A tryptophan on a helix of the phage polarity suppression protein from Enterobacteriaceae anchors the site where an antibody Fv meets this target. Every structure and effect described here is predicted, and none rests on a measurement.

Target sequence: QQAFDTCQNNKAAWLQRKNELAAAEQEYLRLQSGEGRNVSRLDELRNIIEVRKWQVNQAAGRYIRSHEAVQHISIRDRLNDFMQQHDTALAAALAPEL

Starting Fv, numbered sequentially along each chain: VH: QVQLQESGPGLVKPSETLSLTCTVSGGSINSRSIFWGWIRQPPGKGLEWIGSIYGGSPLFYNPSLKSRVTISVDTSKNQFSLKMNSMTAADTAVYYCARDKDPRYLSPYMTFTPYFEYWGQGTLVTVSS VL: QSALTQPPSVSGAPGQRVAISCTGSSAYIGDDTEVHWYQQLPRTAPKLLIYGNNKRPSGVPDRFSGSQSGTSASLVITGLQPEDEADYFCQSFDDDAVDGVFGTGTKVTVL

Predicted structure:
Amino acid sequence: QQAFDTCQNNKAAWLQRKNELAAAEQEYLRLQSGEGRNVSRLDELRNIIEVRKWQVNQAAGRYIRSHEAVQHISIRDRLNDFMQQHDTALAAALAPEL
Amino acid sequence: QVQLQESGPGLVKPSETLSLTCTVSGGSINSRSIFWGWIRQPPGKGLEWIGSIYGGSPLFYNPSLKSRVTISVDTSKNQFSLKMNSMTAADTAVYYCARDKDPRYLSPYMTFTPYFEYWGQGTLVTVSS
Amino acid sequence: QSALTQPPSVSGAPGQRVAISCTGSSAYIGDDTEVHWYQQLPRTAPKLLIYGNNKRPSGVPDRFSGSQSGTSASLVITGLQPEDEADYFCQSFDDDAVDGVFGTGTKVTVL
């Protein structure tokens, strides 16, 4: 019961981190089309995006591990598969939209 | 064997910028999945995490210090540095650089939060007129 | 004010058991968190004593142990020795707030 609640909370956290990453990416794209006076802000946003990617990865790991605890599946195999999917999605999310 | 050494001035005037450098030997600053951090300790008080660099790329900053802290990396010298603006007497402390434990068999996504096995000896920075 | 609270001091006679608590919100200490512990002898850099709630680095005696339950973590020293007289700090990191914190610190006195 506590394991189920933990899993649901971890899923919500993972989705929240993904929303925060997307927001940072959209702000970067918005400023990238502006004048060059925002070079320092673009550098700052680049670091923020990398931190958000790290946060999404951490939240994904917590979600997978708590999900495996509910389903009694080998955590090693599930973690490798899940991370491969999400690394690919993160790379695509950083592609510029011009 | 990884070794860390802090260097920089021991005395800083109020409102000026502290600049410290950590020189790393026995390992690369760009090693993946490794946190490199700055921690400080006011005399007689507890430890405070200032910020870290992870895997050579993202920089992490203590939210309460973020507005005046910059961490940078010089890979050619295998060094990482701390700049802290607007120093006050409250910033008087021993400043440590540190590195997390060597990576072990973790899954590709299993990153760990900062914790520090290798520490420099520390350098006292006094903020005084 | 630190988000991780420890008792300011604990004491014990040689050979006894002492325990140091570290408490905080569920963001710092909970089922999916990692709590780390450091020993700091006078005028030295901190030394990693326990990582990942309960793991000992090479060279740390097995009389040191760590655990976590609920929103509390604990460092236990059994067979207390005079050289254990030091300050002890817990540490955790909130991934969501990007906030790394050390506990308030506990002085262990060997009587």
């Amino acid at each position: 019961q506590q394991a189920f609640d933990t899993c649901q909370n971890n899923k919500a956290a993972w989705l929240q981190r993904k929303n925060e990453l997307a927001a940072a990416e959209q702000e970067y794209l918005r400023l990238q089309s502006g004048e060059g006076r925002n070079v320092s802000r673009l550098d700052e946003l680049r670091n923020i995006i990398e931190v958000r990617k790290w946060q999404v990865n951490q939240a994904a790991g917590r979600y997978i591990r708590s999900h495996e605890a509910v389903q009694h599946i080998s955590i090693r195999d599930r973690l490798n598969d899940f991370m491969q999917q999400h690394d690919t999605a993160l790379a695509a999310a950083l592609a510029p939209e011009l | 064997q990884v070794q860390l050494q802090e260097s920089g001035p021991g005395l800083v005037k109020p409102s000026e910028t502290l600049s410290l450098t950590c020189t790393v030997s026995g390992g690369s600053i760009n090693s993946r999945s490794i946190f490199w951090g700055w921690i400080r300790q006011p005399p007689g008080k507890g430890l405070e995490w200032i910020g870290s660099i992870y895997g050579g790329s993202p920089l992490f900053y203590n939210p309460s210090l973020k507005s005046r802290v910059t961490i940078s990396v010089d890979t050619s010298k295998n060094q990482f540095s701390l700049k802290m603006n607007s120093m006050t007497a409250a910033d008087t402390a021993v400043y440590y650089c540190a590195r997390d434990k060597d990576p072990r068999y973790l899954s590709p996504y299993m990153t760990f939060t900062p914790y520090f096995e290798y520490w420099g000896q520390g350098t006292l920075v006094t903020v005084s007129s | 004010q630190s988000a991780l609270t420890q008792p300011p001091s604990v004491s014990g006679a040689p050979g006894q058991r002492v325990a140091i608590s570290c408490t905080g919100s569920s963001a710092y200490i909970g089922d999916d968190t990692e709590v780390h512990w450091y020993q700091q002898l006078p005028r030295t850099a901190p030394k990693l004593l326990i990582y990942g709630n309960n793991k000992r680095p090479s060279g740390v005696p097995d009389r040191f142990s760590g655990s976590q339950s609920g929103t509390s973590a604990s460092l236990v020293i059994t067979g207390l020795q005079p050289e254990d007289e030091a300050d002890y700090f817990c540490q955790s990191f909130d991934d969501d707030a990007v906030d790394g914190v050390f506990g308030t610190g506990t002085k262990v006195t060997v009587l």

The target's Trp54 is surrounded by heavy-chain Phe35, Tyr54 and Phe60 and light-chain Phe93. Nearby, light-chain Asp95 and Asp96 form salt bridges with target Arg62 and Arg17, respectively.

The first step puts histidine in place of heavy-chain Tyr109 and tryptophan in place of heavy-chain Phe112, both in CDR-H3, and predicted binding goes down. The pose shifts, and His109 rests on target Arg65, whereas tyrosine lay against Ile64. Phe112 only grazed target Trp54 and Gln58, while Trp112 makes a backbone hydrogen bond to Gln58. Neither mutation can be blamed alone, and both are dropped.

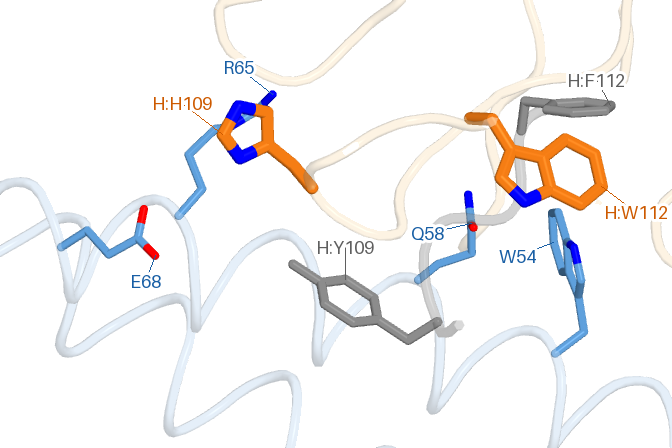
Histidine in place of heavy-chain Tyr109 and tryptophan in place of Phe112 (old side chains gray, new orange), with target Trp54, Gln58, Arg65 and Glu68 (blue). Only one of the repeated predictions is pictured each time, with dashes for its possible hydrogen bonds; some don't hold up in repeat predictions, and the text doesn't count them.

Glycine in place of heavy-chain Tyr109 leaves the computed strength of the interaction about the same. Packing against target Ile64 gives way to a backbone hydrogen bond with Arg65. Other CDR-H3 residues reach target Asn57 and Trp54, perhaps compensating as heavy-chain Phe35 and Tyr54 lose touch with that tryptophan. The starting design remains the running best.

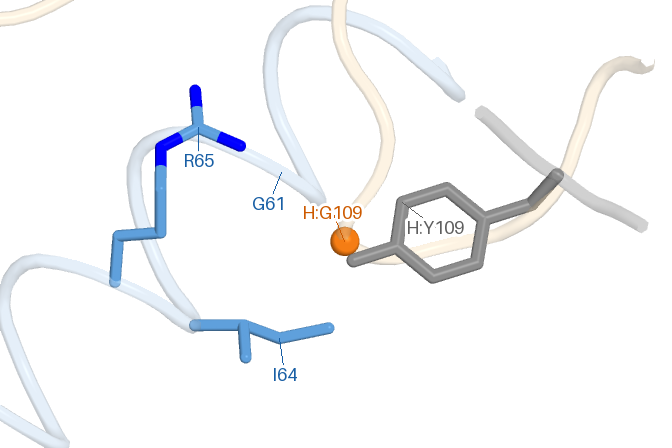
Glycine in place of heavy-chain Tyr109, with target Gly61, Ile64 and Arg65.

The form with threonine in place of heavy-chain Pro58 (CDR-H2) and glutamate in place of light-chain Asp95 (CDR-L3) is predicted to perform better than the running best. Thr58 keeps the contact with target Glu50 but not Val51. Glu95 preserves the packing on target Trp54 and Gln58, the hydrogen bonds to Gln55 and Gln58 and the salt bridge to Arg62, though it no longer packs against that arginine. A longer acid or a less rigid loop may fit more comfortably, but their effects are not separated. Both mutations carry forward.

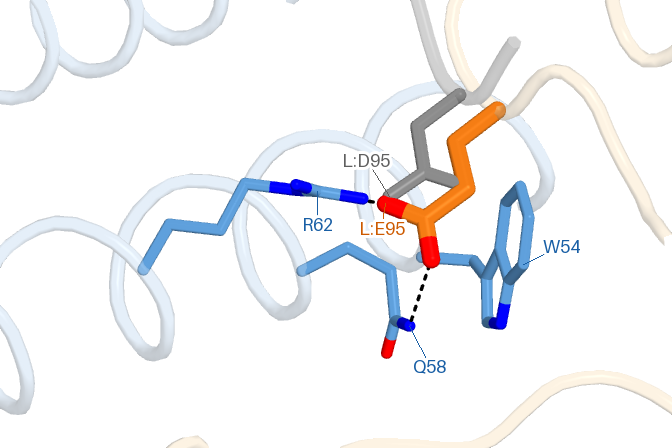
Glutamate in place of light-chain Asp95, with target Trp54, Gln58 and Arg62.

The variant with glutamine in place of light-chain Asp32 (CDR-L1) looks, as modelled, like neither a better nor a worse binder. The neutral amide gives up a salt bridge with target Arg65 and gains a hydrogen bond to Asn10, while the backbone hydrogen bond to Arg62 persists. The exchange may roughly balance, and Asp32 stays.

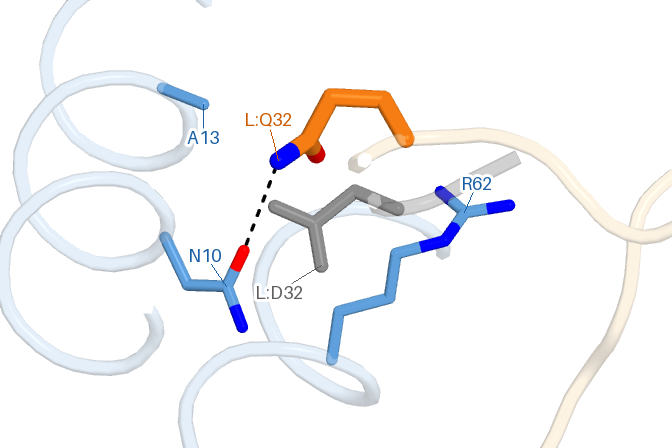
Glutamine in place of light-chain Asp32, with target Asn10, Ala13 and Arg62.

With lysine in place of heavy-chain Phe60 (CDR-H2), predicted binding falls sharply. The phenyl ring lay against target Val51 and Trp54, and the variant cannot be placed reliably on the target. A flexible, charged side chain is probably a poor cover for this nonpolar patch. Phe60 is retained.

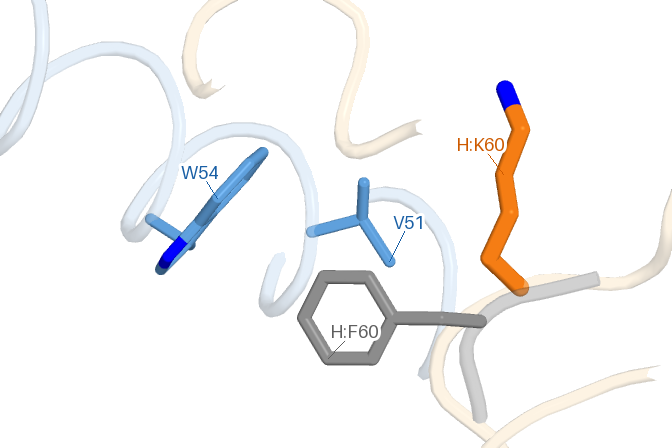
Lysine in place of heavy-chain Phe60, overlaid on the earlier pose with target Val51 and Trp54.

Tyrosine in place of heavy-chain Thr58, together with glutamine in place of heavy-chain Leu106 (CDR-H3), greatly weakens the predicted interaction. Thr58 touched target Glu50, and Leu106 rested on target Trp54 and Asn57; no trustworthy arrangement emerges for their replacements. Crowding by the ring or loss of leucine's nonpolar surface could be responsible. Neither mutation is kept.

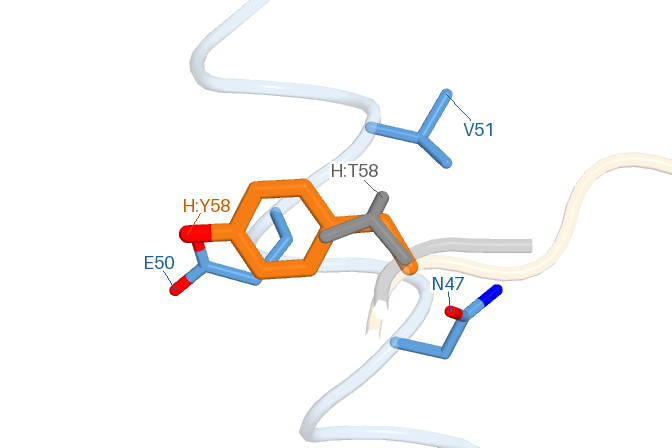
Tyrosine in place of heavy-chain Thr58, overlaid on the earlier pose with target Asn47, Glu50 and Val51.

Against the target, the form with isoleucine in place of heavy-chain Thr58 and aspartate in place of heavy-chain Tyr109 is expected to perform worse than the running best. Ile58 reaches target Val51 as well as Glu50, but Asp109 loses target Ile64 and finds no lasting partner. The pose shifts, adding CDR-H3 contacts and removing the packing of light-chain Asp32 on target Arg62. Since glycine was tolerated at position 109, losing the ring alone seems an insufficient explanation. The pair is discarded.

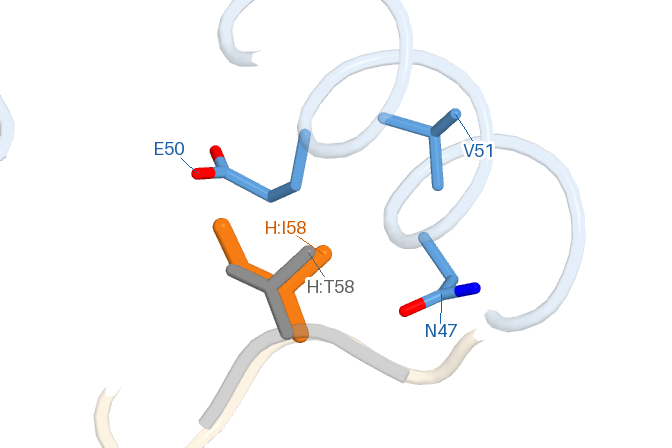
Isoleucine in place of heavy-chain Thr58, with target Asn47, Glu50 and Val51.

The variant with lysine in place of heavy-chain Ser57 (CDR-H2) looks like a better binder in the prediction. Serine only skimmed target Asn47, and lysine lightly brushes both Asn47 and Glu50. In a shifted pose, heavy-chain Thr58 reaches target Val51 and light-chain Asp32 hydrogen-bonds to target Asn10. The gain may come from this repositioning or from attraction to the negative Glu50, since direct contact is slight. Lys57 joins the running best.

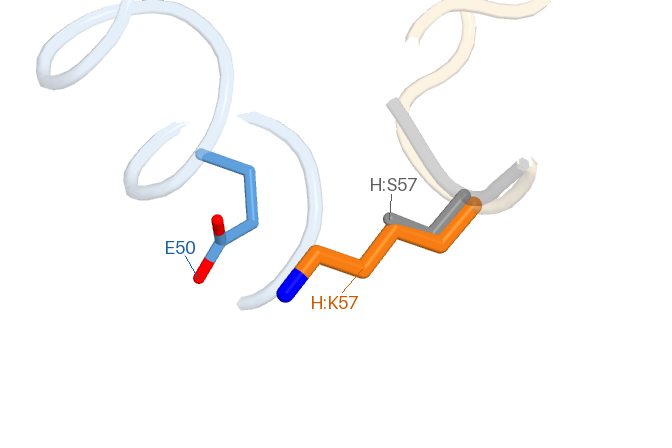
Lysine in place of heavy-chain Ser57, with target Glu50.

With alanine in place of heavy-chain Thr58, computed binding stays put. The smaller side chain keeps target Glu50 and releases Val51, suggesting that threonine's hydroxyl and extra reach contribute little. Thr58 remains.

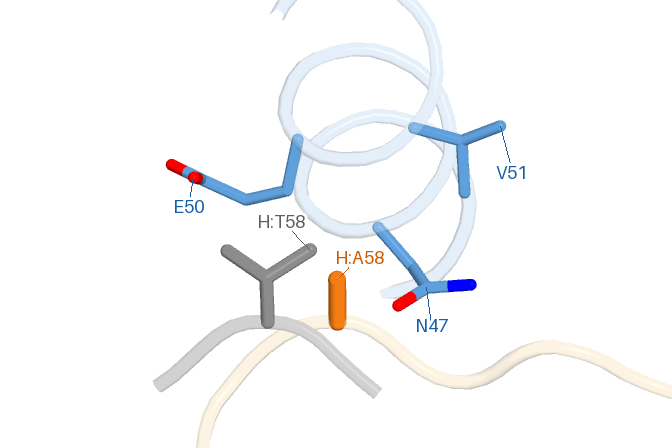
Alanine in place of heavy-chain Thr58, with target Asn47, Glu50 and Val51.

Glutamate in place of heavy-chain Arg32 (CDR-H1) has little effect on the predicted strength of the interaction. Arginine only just reached target Glu97, and glutamate makes no persistent contact. Tolerance of a charge reversal suggests that this pairing is peripheral. The mutation is not adopted.

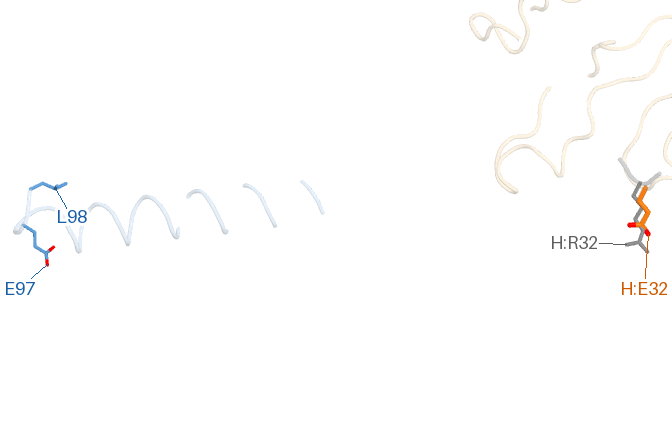
Glutamate in place of heavy-chain Arg32, with target Glu97 and Leu98.

The form with aspartate in place of light-chain Glu34 (CDR-L1) and glutamine in place of light-chain Glu95 is predicted to perform worse than the running best. Both glutamates formed salt bridges with target Arg62. The shorter Asp34 no longer holds the target, while Gln95 still lies against target Trp54 and Gln58 but loses its hydrogen bonds to Gln55 and Gln58 and offers Arg62 only a hydrogen bond. Lost charge pairing is a likely cause, though the step does not divide the cost between the mutations. Both glutamates stay.

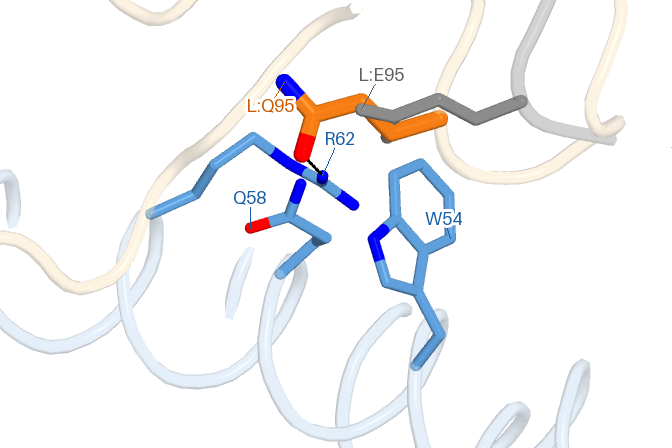
Glutamine in place of light-chain Glu95, with target Trp54, Gln58 and Arg62.

The variant with asparagine in place of heavy-chain Ser33 (CDR-H1) and glutamate in place of heavy-chain Met110 (CDR-H3) is modelled as neither a better nor a worse binder. Position 33 has no stable contact in either form. Methionine lay along target Arg65, which glutamate scarcely meets despite its complementary charge. A new backbone hydrogen bond between heavy-chain Tyr109 and that arginine may offset the loss. Neither mutation carries forward.

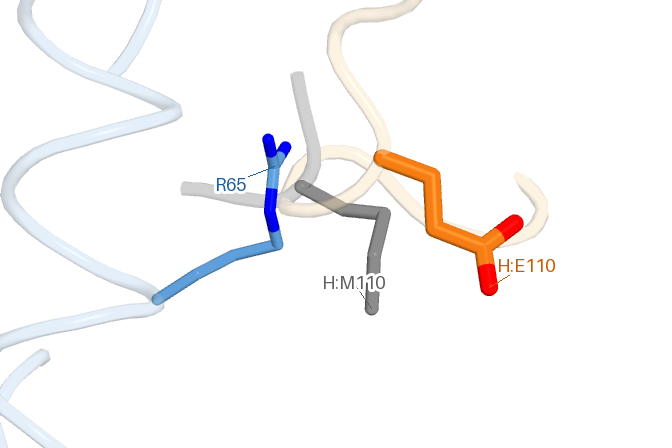
Glutamate in place of heavy-chain Met110, with target Arg65.

With leucine in place of light-chain Val98 (CDR-L3), predicted binding goes up. Valine touched target Val51 and Gln55, whereas leucine touches only Val51, and light-chain Asp96 loses its backbone hydrogen bond to target Gln55. The longer nonpolar side chain may fit Val51 better, but the contacts alone do not explain the gain. Leu98 is kept.

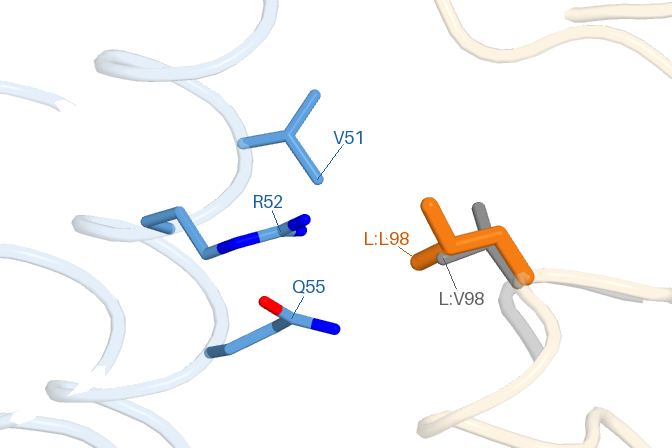
Leucine in place of light-chain Val98, with target Val51, Arg52 and Gln55.

Lysine in place of heavy-chain Tyr54 (CDR-H2) severely weakens the computed interaction. Lysine still lies against target Trp54, but the pose shifts, parting heavy-chain Pro108 from target Leu94 and heavy-chain Tyr109 from target Arg76. A flat aromatic ring probably supports the tryptophan in a way that a thin, charged chain cannot. The tyrosine is retained.

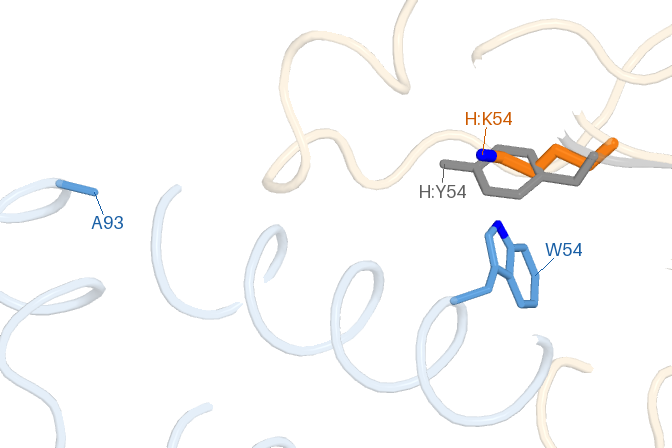
Lysine in place of heavy-chain Tyr54, with target Trp54 and Ala93.

The form with serine in place of heavy-chain Asn30 (CDR-H1) is expected to perform on a par with the running best. Neither residue steadily engages the target, which may explain the indifference, although heavy-chain Pro108 loses its contact with target Leu94. Asn30 stays.

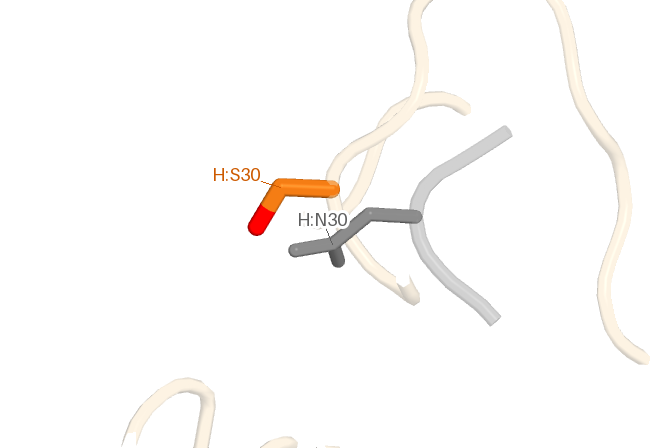
Serine in place of heavy-chain Asn30, with no target residue near enough to draw.

The variant with alanine in place of heavy-chain Thr58, now alongside light-chain Leu98, looks neither stronger nor weaker in predicted binding. Alanine again keeps target Glu50 and loses Val51. Heavy-chain Lys57 settles against target Glu50, while heavy-chain Tyr109 leaves target Arg76, changes that may cancel. The running best is unchanged.

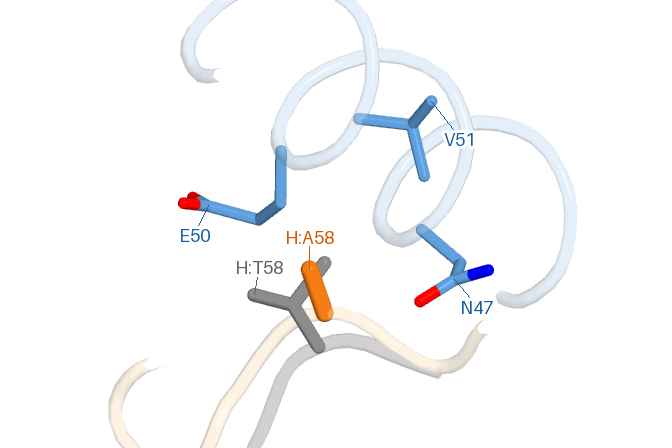
Alanine in place of heavy-chain Thr58, beside target Asn47, Glu50 and Val51.

The best design overall comes from step 13 and carries heavy-chain Lys57 and Thr58 with light-chain Glu95 and Leu98. It is predicted to bind far better than the starting Fv, with moderate confidence in the modelled interface.

Final sequence: VH: QVQLQESGPGLVKPSETLSLTCTVSGGSINSRSIFWGWIRQPPGKGLEWIGSIYGGKTLFYNPSLKSRVTISVDTSKNQFSLKMNSMTAADTAVYYCARDKDPRYLSPYMTFTPYFEYWGQGTLVTVSS VL: QSALTQPPSVSGAPGQRVAISCTGSSAYIGDDTEVHWYQQLPRTAPKLLIYGNNKRPSGVPDRFSGSQSGTSASLVITGLQPEDEADYFCQSFDEDALDGVFGTGTKVTVL

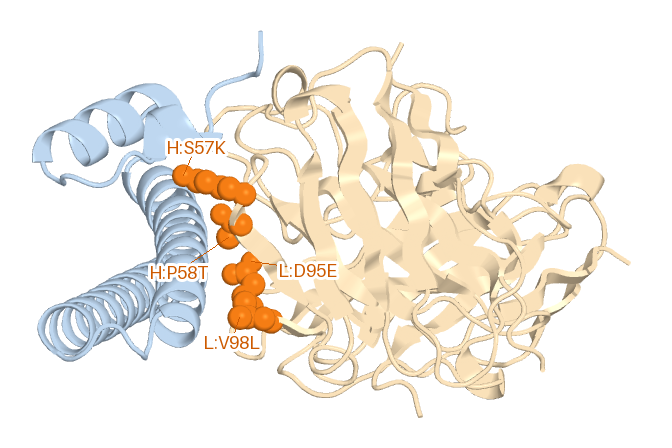
The final complex, with the target pale blue, the binder pale orange and side chains that differ from the start as orange spheres.

The predictions favor an aromatic enclosure for target Trp54, built from heavy-chain Phe35, Tyr54 and Phe60 and light-chain Phe93, although only Tyr54 and Phe60 are tested here. They also favor glutamates at light-chain 34 and 95 around target Arg62, leucine at light-chain 98 against target Val51, and lysine at heavy-chain 57 near target Glu50. At heavy-chain 58, threonine and alanine serve about equally, while the bulkier tyrosine and isoleucine appear only in unfavorable pairs. Heavy-chain 30, 32, 33 and 110 tolerate the mutations tried. The changes to avoid, by these predictions, are removing both salt bridges to target Arg62 and, above all, putting lysine in place of heavy-chain Tyr54 or Phe60.